# Reading a lysine-rich surface: mutations in a two-helix minibinder

The surface covered here is mostly helical, with a loop at one end. Greasy leucine, isoleucine and alanine side chains lie in it, surrounded by many lysines, so a binder meets oily patches and positive charge side by side. It belongs to a Fis family transcriptional regulator from Oceanospirillales, and the sequence shown may be only one domain of that protein. The binder is a minibinder of 65 residues that lays two helices against this surface.

The structures are computed, and the changes in binding are a model's predictions; none of this has been measured.

Target sequence: MNKVTAKFDSRVCKALATATEKANAISGFSHFSHQADWSNFPNSLMVSCHFQDAAQSVDSLLLEEKMAKLLQANLLKQGIKFKDIRKNIKLVTQP

Starting design: LTLAEVKAFFRNMDADLKSMEKMFSRAEKEGDPGALAKVERSIDKSLDDLEAFIKALERQKRAAN

Here is the predicted structure of the unmutated complex.
């Protein structure tokens, strides 16, 4: 991992750590994970939002909006912007 | 909270974040650390508002049960 790629990854990790502090108020939230093709950053960034069970799926419209705004603001603090952050987020439910 | 209030909150926050993205980009380009710090405080204010909003929604759901 070169210095430029490590810098991008460090910024994402910092944003996600901060976002986790607020996300813990959301019922069922577990953790974030992420992956990216660093040669196509930030467009390729995918943040997975993990929830404990399918119960949160009933609230999916509000949940997606909550997660999107939470992540968008924290990633912006690290200088990371998206055309449509909904394309860079995935909600994952554990059965 | 009503459905209309929820929709208004998210639309307002979306507009605010778009404005702050522009201000952040401008401050970075111009190398203005004071402007960057101001935008960061605005982002933090929006995050505090979002947290309060989430907590209100969660409290409302618990009260309905």
């Amino acid at each position: 991992m070169n210095k430029v790629t490590a810098k991008f990854d460090s910024r994402v990790c910092k944003a996600l750590a901060t976002a986790t502090e607020k996300a813990n108020a959301i019922s069922g939230f577990s953790h974030f994970s992420h992956q990216a093709d660093w040669s196509n950053f930030p467009n390729s960034l995918m943040v997975s939002c993990h929830f404990q069970d399918a119960a949160q799926s009933v609230d999916s419209l509000l949940l997606e909006e909550k997660m999107a705004k939470l992540l968008q603001a924290n990633l912006l603090k690290q200088g990371i912007k998206f055309k449509d952050i909904r394309k860079n987020i995935k909600l994952v439910t554990q059965p | 909270l009503t459905l209309a209030e929820v929709k208004a909150f998210f639309r307002n926050m979306d507009a605010d974040l778009k404005s702050m993205e522009k201000m952040f980009s401008r401050a970075e380009k111009e190398g203005d650390p004071g402007a960057l710090a101001k935008v960061e405080r605005s982002i933090d204010k929006s995050l505090d508002d979002l947290e309060a909003f989430i907590k209100a929604l969660e409290r409302q759901k618990r009260a309905a049960n």

In the starting model, the binder's helix 1 runs past the target's Glu65, Lys69, Gln72, Leu76 and Lys81. Helix 2 covers the target's Lys22, Ile26, Leu70, Ala73 and Lys77. Each design below carries one mutation and is compared with the parent, the best design so far.

## F24Y

Phe24, on the binder's helix 1, packs against the target's Leu76, Lys77 and Gly79, where a helix gives way to a loop. What happens if the ring stays but gains a hydroxyl group?

Predicted affinity increases, and this design becomes the parent. Tyr24 still packs on the target's Leu76 and Gly79, and its side chain now hydrogen-bonds to the backbone of Lys77. The likely reason is that tyrosine keeps the aromatic surface and adds a polar group that finds a partner.

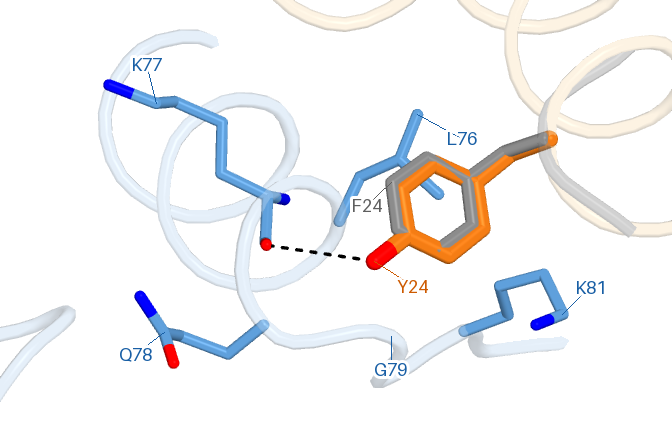
Close-up of F24Y with the old side chain in gray, the new one in orange and the target's Leu76, Lys77, Gln78, Gly79 and Lys81 in blue. Throughout, dashed lines are the polar contacts of just the one model drawn; the text counts only contacts that most of the models share.

## M13D

Met13, also on helix 1, packs on the target's Lys69. Would an acid do better beside that positive charge?

Predicted affinity decreases sharply, so the parent stays. Asp13 does form a salt bridge with the target's Lys69, but it also sits close to the target's Glu65, a like charge. The whole pose shifts, and the binder's Phe10 loses its packing on the target's Lys66 and Lys69. Repulsion from Glu65 and the loss of a greasy side chain probably outweigh the new salt bridge.

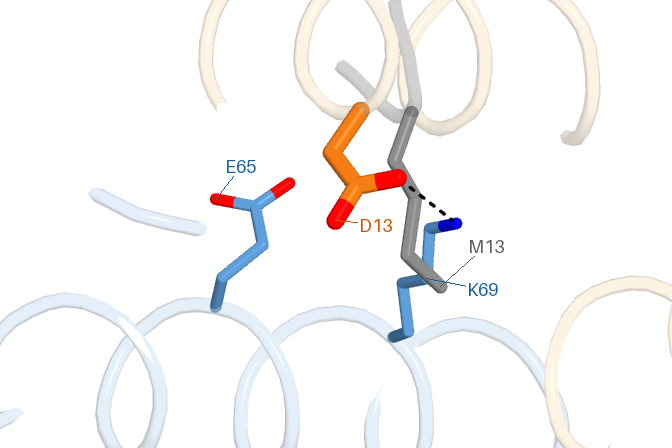
Close-up of M13D, with the old binder laid onto the new pose and the target's Glu65 and Lys69 drawn.

## V6L

Val6, near the start of helix 1, makes only slight contact with the target's Leu62. Can a larger greasy side chain make more of that neighbor?

Predicted affinity decreases, and the parent is kept. Leu6 touches the target's Leu62 as lightly as valine did. Farther away, the binder's Ile54 no longer packs on the target's Ala25 and Ile26, while Lys18 gains a hydrogen bond to the backbone of the target's Lys83. The contacts at position 6 itself do not explain the drop.

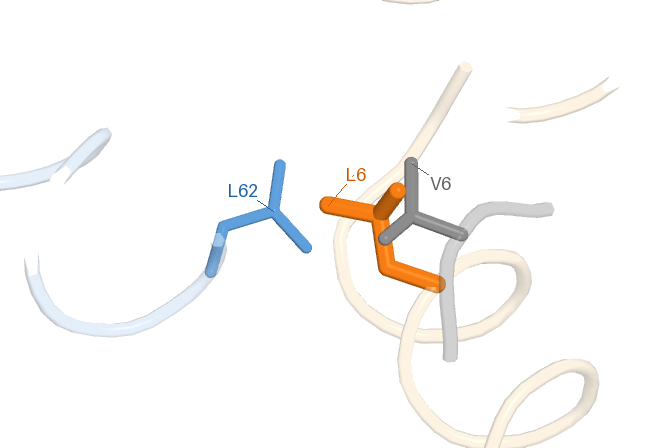
Close-up of V6L, with the target's Leu62 drawn.

## E58Y

Glu58, on the binder's helix 2, is busy in the parent. It packs on the target's Ile26 and Ser27, hydrogen-bonds to the backbone of Ser27 and forms a salt bridge with the target's Lys66. Can a large aromatic side chain take over?

It seems not: predicted affinity decreases and the parent is unchanged. Tyr58 has no lasting contact with the target, and some packing by the binder's Leu47, Leu50 and Glu51 goes too. A likely cause is the loss of the negative charge that paired with Lys66.

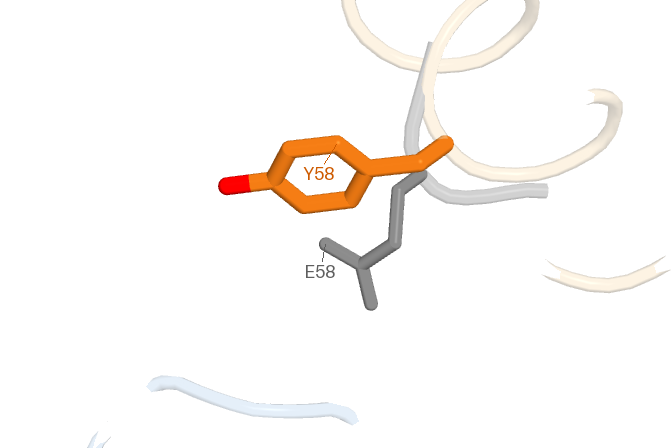
Close-up of E58Y, with the old binder laid onto the new pose; no target residue is close enough to be drawn.

## I43D

Ile43, on helix 2, packs on the target's Ala73, Leu76 and Lys77. With a lysine in reach, could an aspartate serve here?

Predicted affinity falls by a large margin, and the parent remains. The model cannot place this design with confidence, so no new contacts can be described. The reason is probably polarity: a charged side chain is a poor match for Ala73 and Leu76.

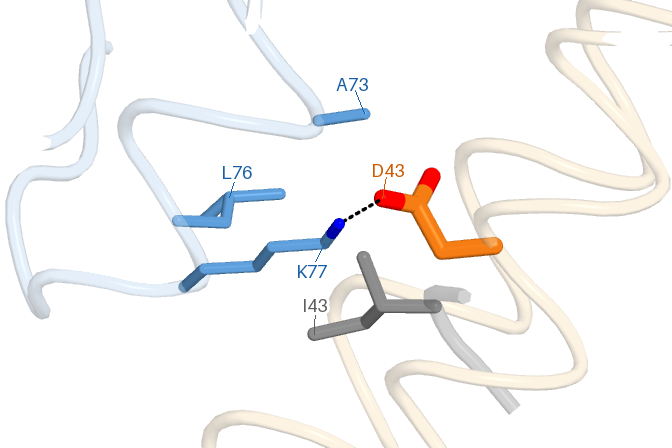
Close-up of I43D, with the target's Ala73, Leu76 and Lys77 drawn.

## D44I

Right beside it, the binder's Asp44 forms a salt bridge with the target's Lys77. What if this position turns greasy instead?

Here too predicted affinity decreases greatly, leaving the parent in place. Ile44 only grazes the target's Lys77. The binder's Glu40 now packs on that lysine, and Lys61 forms a salt bridge with the target's Asp59, but Lys55 loses its packing on the target's Ala25. Isoleucine has no charge to offer a lysine, which likely accounts for much of the loss.

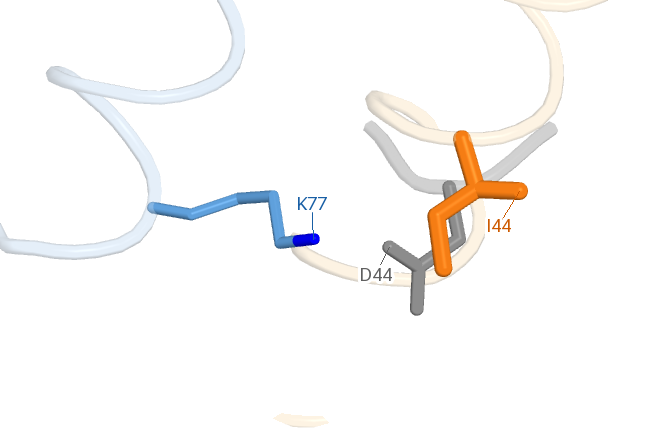
Close-up of D44I, with the target's Lys77 drawn.

## E21R

Glu21, on helix 1, hydrogen-bonds to the target's Gln72 and packs on the target's Leu76 and Lys81. What does reversing its charge do, so close to lysines?

Predicted affinity increases, and this design is the new parent. Arg21 packs on the target's Leu76, Lys81 and Lys83, giving up the hydrogen bond to Gln72. Elsewhere, the binder's Tyr24 gains a hydrogen bond to the backbone of the target's Gly79, while Glu58 loses its salt bridge with Lys66. Charge alone would argue against arginine here, so its longer side chain, with more to pack, may be what helps.

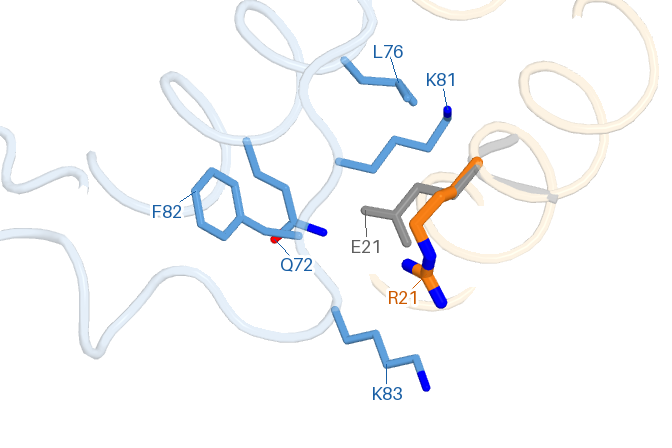
Close-up of E21R, with the target's Gln72, Leu76, Lys81, Phe82 and Lys83 drawn.

## L17M

Leu17 sits one turn earlier on helix 1 and packs on the target's Gln72 and Ala73. Is methionine, also greasy but more flexible, a fair exchange?

Predicted affinity drops a long way, so the parent holds. Yet Met17 keeps both contacts and adds the target's Leu76. Tyr24 loses its hydrogen bond to Gly79, and the binder's Leu47 and Ile54 each lose some packing. The local contacts do not account for so large a fall.

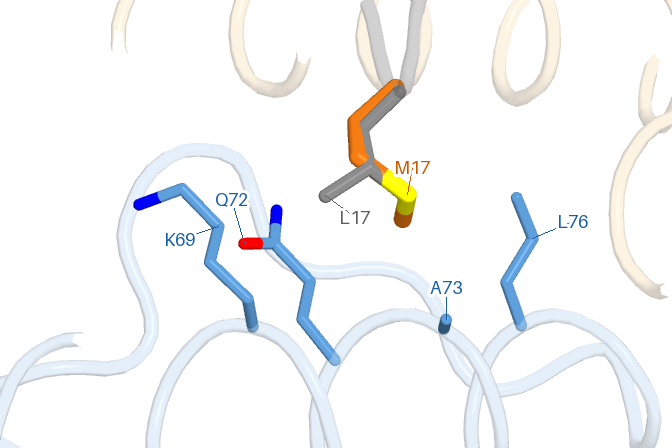
Close-up of L17M, with the target's Lys69, Gln72, Ala73 and Leu76 drawn.

## S25T

In the current parent, the binder's Ser25 makes only faint contact with the target's Lys81. Does one extra methyl group matter?

Predicted affinity stays about the same, and the parent is not replaced. Thr25 hydrogen-bonds to the target's Lys81, while the binder's Tyr24 loses its hydrogen bond to the backbone of Gly79. The gain and the loss may roughly cancel.

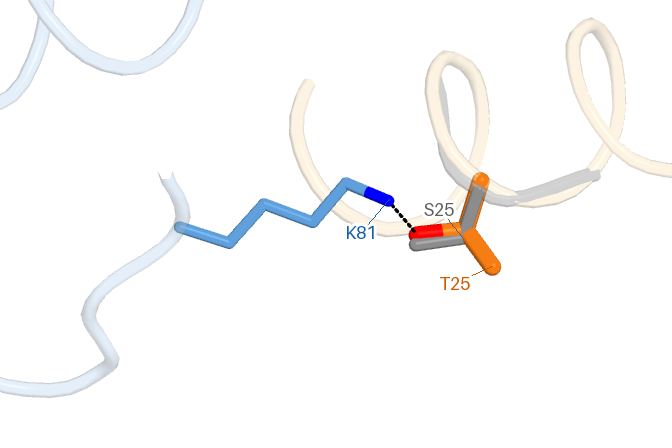
Close-up of S25T, with the target's Lys81 drawn.

## S19R

Ser19, on helix 1, has no lasting contact with the target. Can a long, charged arginine reach something from there?

Predicted affinity is essentially unchanged, and the parent carries on. Arg19 finds no steady contact either, and the one loss is Tyr24's hydrogen bond to Gly79. A position that touches nothing before or after has little obvious way to matter.

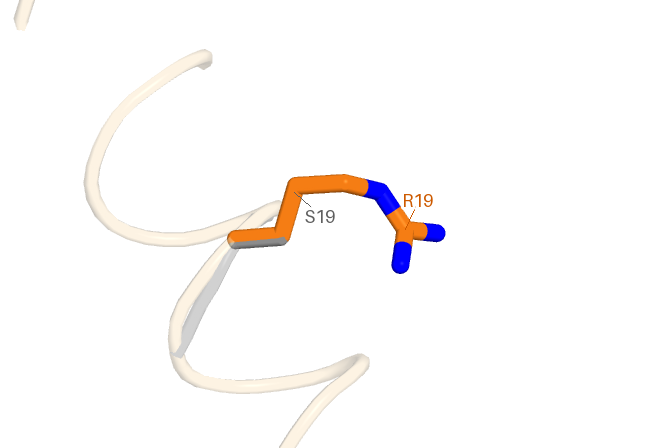
Close-up of S19R; no target residue is close enough to be drawn.

## K55A

Lys55, on helix 2, packs on the target's Ala25. How much does the design depend on that long side chain?

Predicted affinity decreases, so the parent stands. Ala55 has no steady contact with the target. Other contacts move as well: Leu47 loses packing on the target's Lys22 and Leu70, while Glu58 regains its salt bridge with Lys66. Alanine is probably too short to cover Ala25.

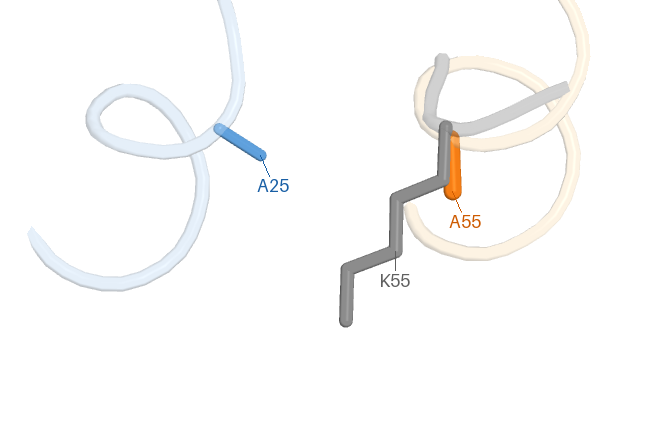
Close-up of K55A, with the target's Ala25 drawn.

## Y24E

Tyr24 now packs on the target's Leu76, Lys77 and Gly79 and hydrogen-bonds to the backbone of Gly79. Could a glutamate, drawn to the nearby lysines, replace the ring?

Predicted affinity decreases severely, and the parent keeps its tyrosine. No trustworthy placement emerges for this design, so Glu24 has no contacts to report. Losing the aromatic surface that covered Leu76 is the likely cost, and negative charge does not appear to make up for it.

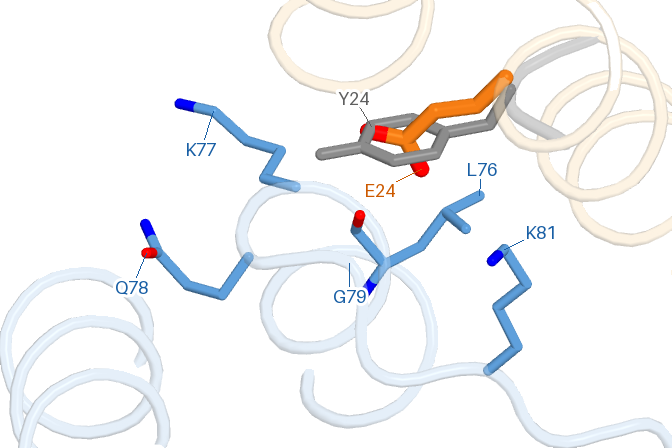
Close-up of Y24E, with the variant laid onto the earlier design's pose and the target's Leu76, Lys77, Gln78, Gly79 and Lys81 drawn.

## E51N

Glu51, on helix 2, packs on the target's Lys22 and forms a salt bridge with it. Is a polar side chain without the charge enough?

Predicted affinity decreases, and the parent is retained. Asn51 still packs on the target's Lys22, but the salt bridge is gone. Contacts made by Arg21, Tyr24, Leu47, Ile54 and Glu58 also change, some gained and some lost. The missing charge is the simplest explanation.

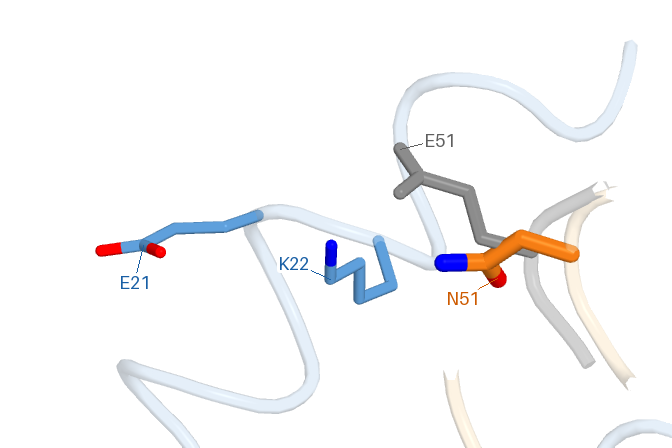
Close-up of E51N, with the target's Glu21 and Lys22 drawn.

## K61R

Lys61, toward the end of helix 2, lightly touches the target's Ser27 and Gln56. Does arginine, with the same charge, behave differently?

Predicted affinity barely moves, and the parent is still the one to beat. Arg61 makes equally faint contact with the target's Ser27 and Val58. Like replaces like at the edge of the interface, which fits the lack of change.

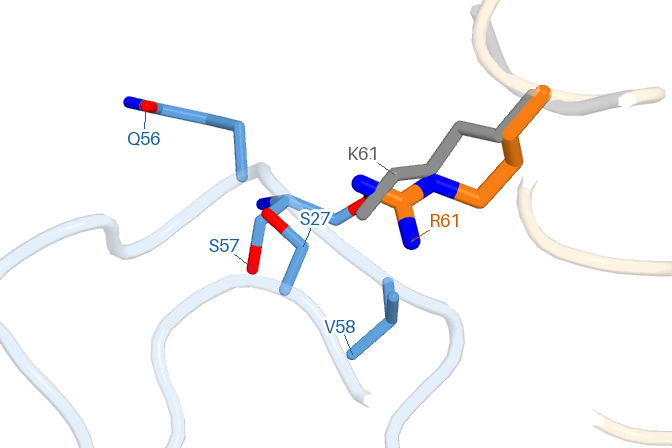
Close-up of K61R, with the target's Ser27, Gln56, Ser57 and Val58 drawn.

## S25N

Ser25 comes up again, still just brushing the target's Lys81. Would the larger, polar asparagine hold that lysine better?

Predicted affinity is much the same as before, and the parent stays. Asn25 both packs on and hydrogen-bonds to the target's Lys81. Meanwhile Tyr24 shifts its packing from Lys77 to Lys81 and loses its hydrogen bond to Gly79. As with threonine, a better local contact comes with a loss next door.

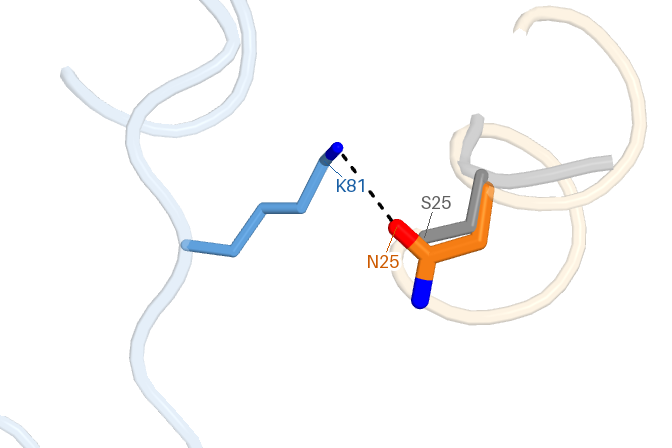
Close-up of S25N, with the target's Lys81 drawn.

## L50I

Leu50, on helix 2, packs on the target's Lys69 and Leu70. Isoleucine has the same size and greasiness, so does the branching matter?

Predicted affinity decreases heavily, and the parent is untouched. The model finds no reliable pose, so there are no new contacts to compare. Since size and polarity match, side-chain shape is the likeliest cause.

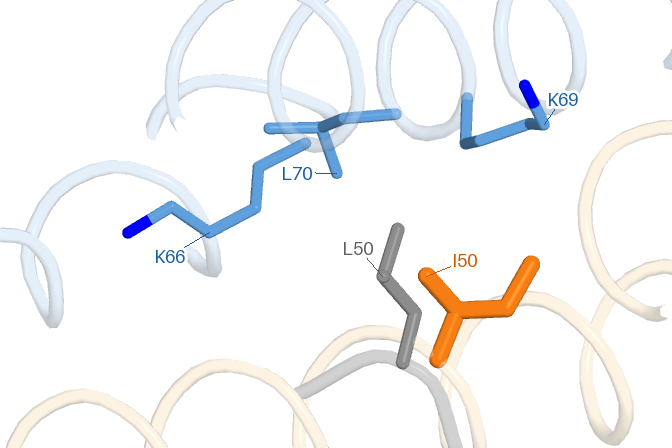
Close-up of L50I, with the variant laid onto the earlier design's pose and the target's Lys66, Lys69 and Leu70 drawn.

## The best design

The best design is the starting sequence with F24Y + E21R, and its predicted affinity is far higher than that of the start.

Final design: LTLAEVKAFFRNMDADLKSMRKMYSRAEKEGDPGALAKVERSIDKSLDDLEAFIKALERQKRAAN

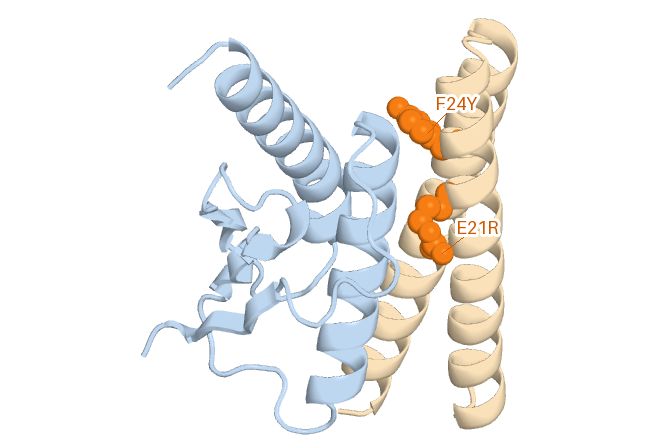
The whole final complex, with the target in pale blue, the binder in pale orange and the side chains that differ from the start as orange spheres.

## What this target wants from a binder

The predictions favor greasy side chains of particular shapes over the target's oily patches. Leucine is preferred to methionine at 17 and to isoleucine at 50, and isoleucine is far better than aspartate at 43. Position 24 wants an aromatic ring: tyrosine beats phenylalanine, and glutamate fails badly.

Around that core, acids suit the lysines, but only in the right places. Asp44 faces the target's Lys77 and Glu51 faces Lys22, and removing either charge lowers predicted affinity. Glu58 is also preferred to tyrosine, even though its salt bridge with Lys66 comes and goes. At 13, by contrast, an acid lands near the target's Glu65 and does much worse than methionine.

Long side chains can pay through packing. Arg21 lies along Leu76, Lys81 and Lys83 despite its like charge, and Lys55 covers Ala25 better than alanine does. Positions 19, 25 and 61 tolerate the changes tried, so they offer freedom rather than gain. Val6 is best left alone, for reasons the contacts do not show.

Phe10, Asp14, Leu47, Asp48 and Ile54 also touch the target in the final model, but no mutation tests them here, so their importance remains open. What the predictions warn against is charge placed over the oily patches, greasy residues where a lysine needs an acid, and the assumption that a new contact guarantees tighter binding.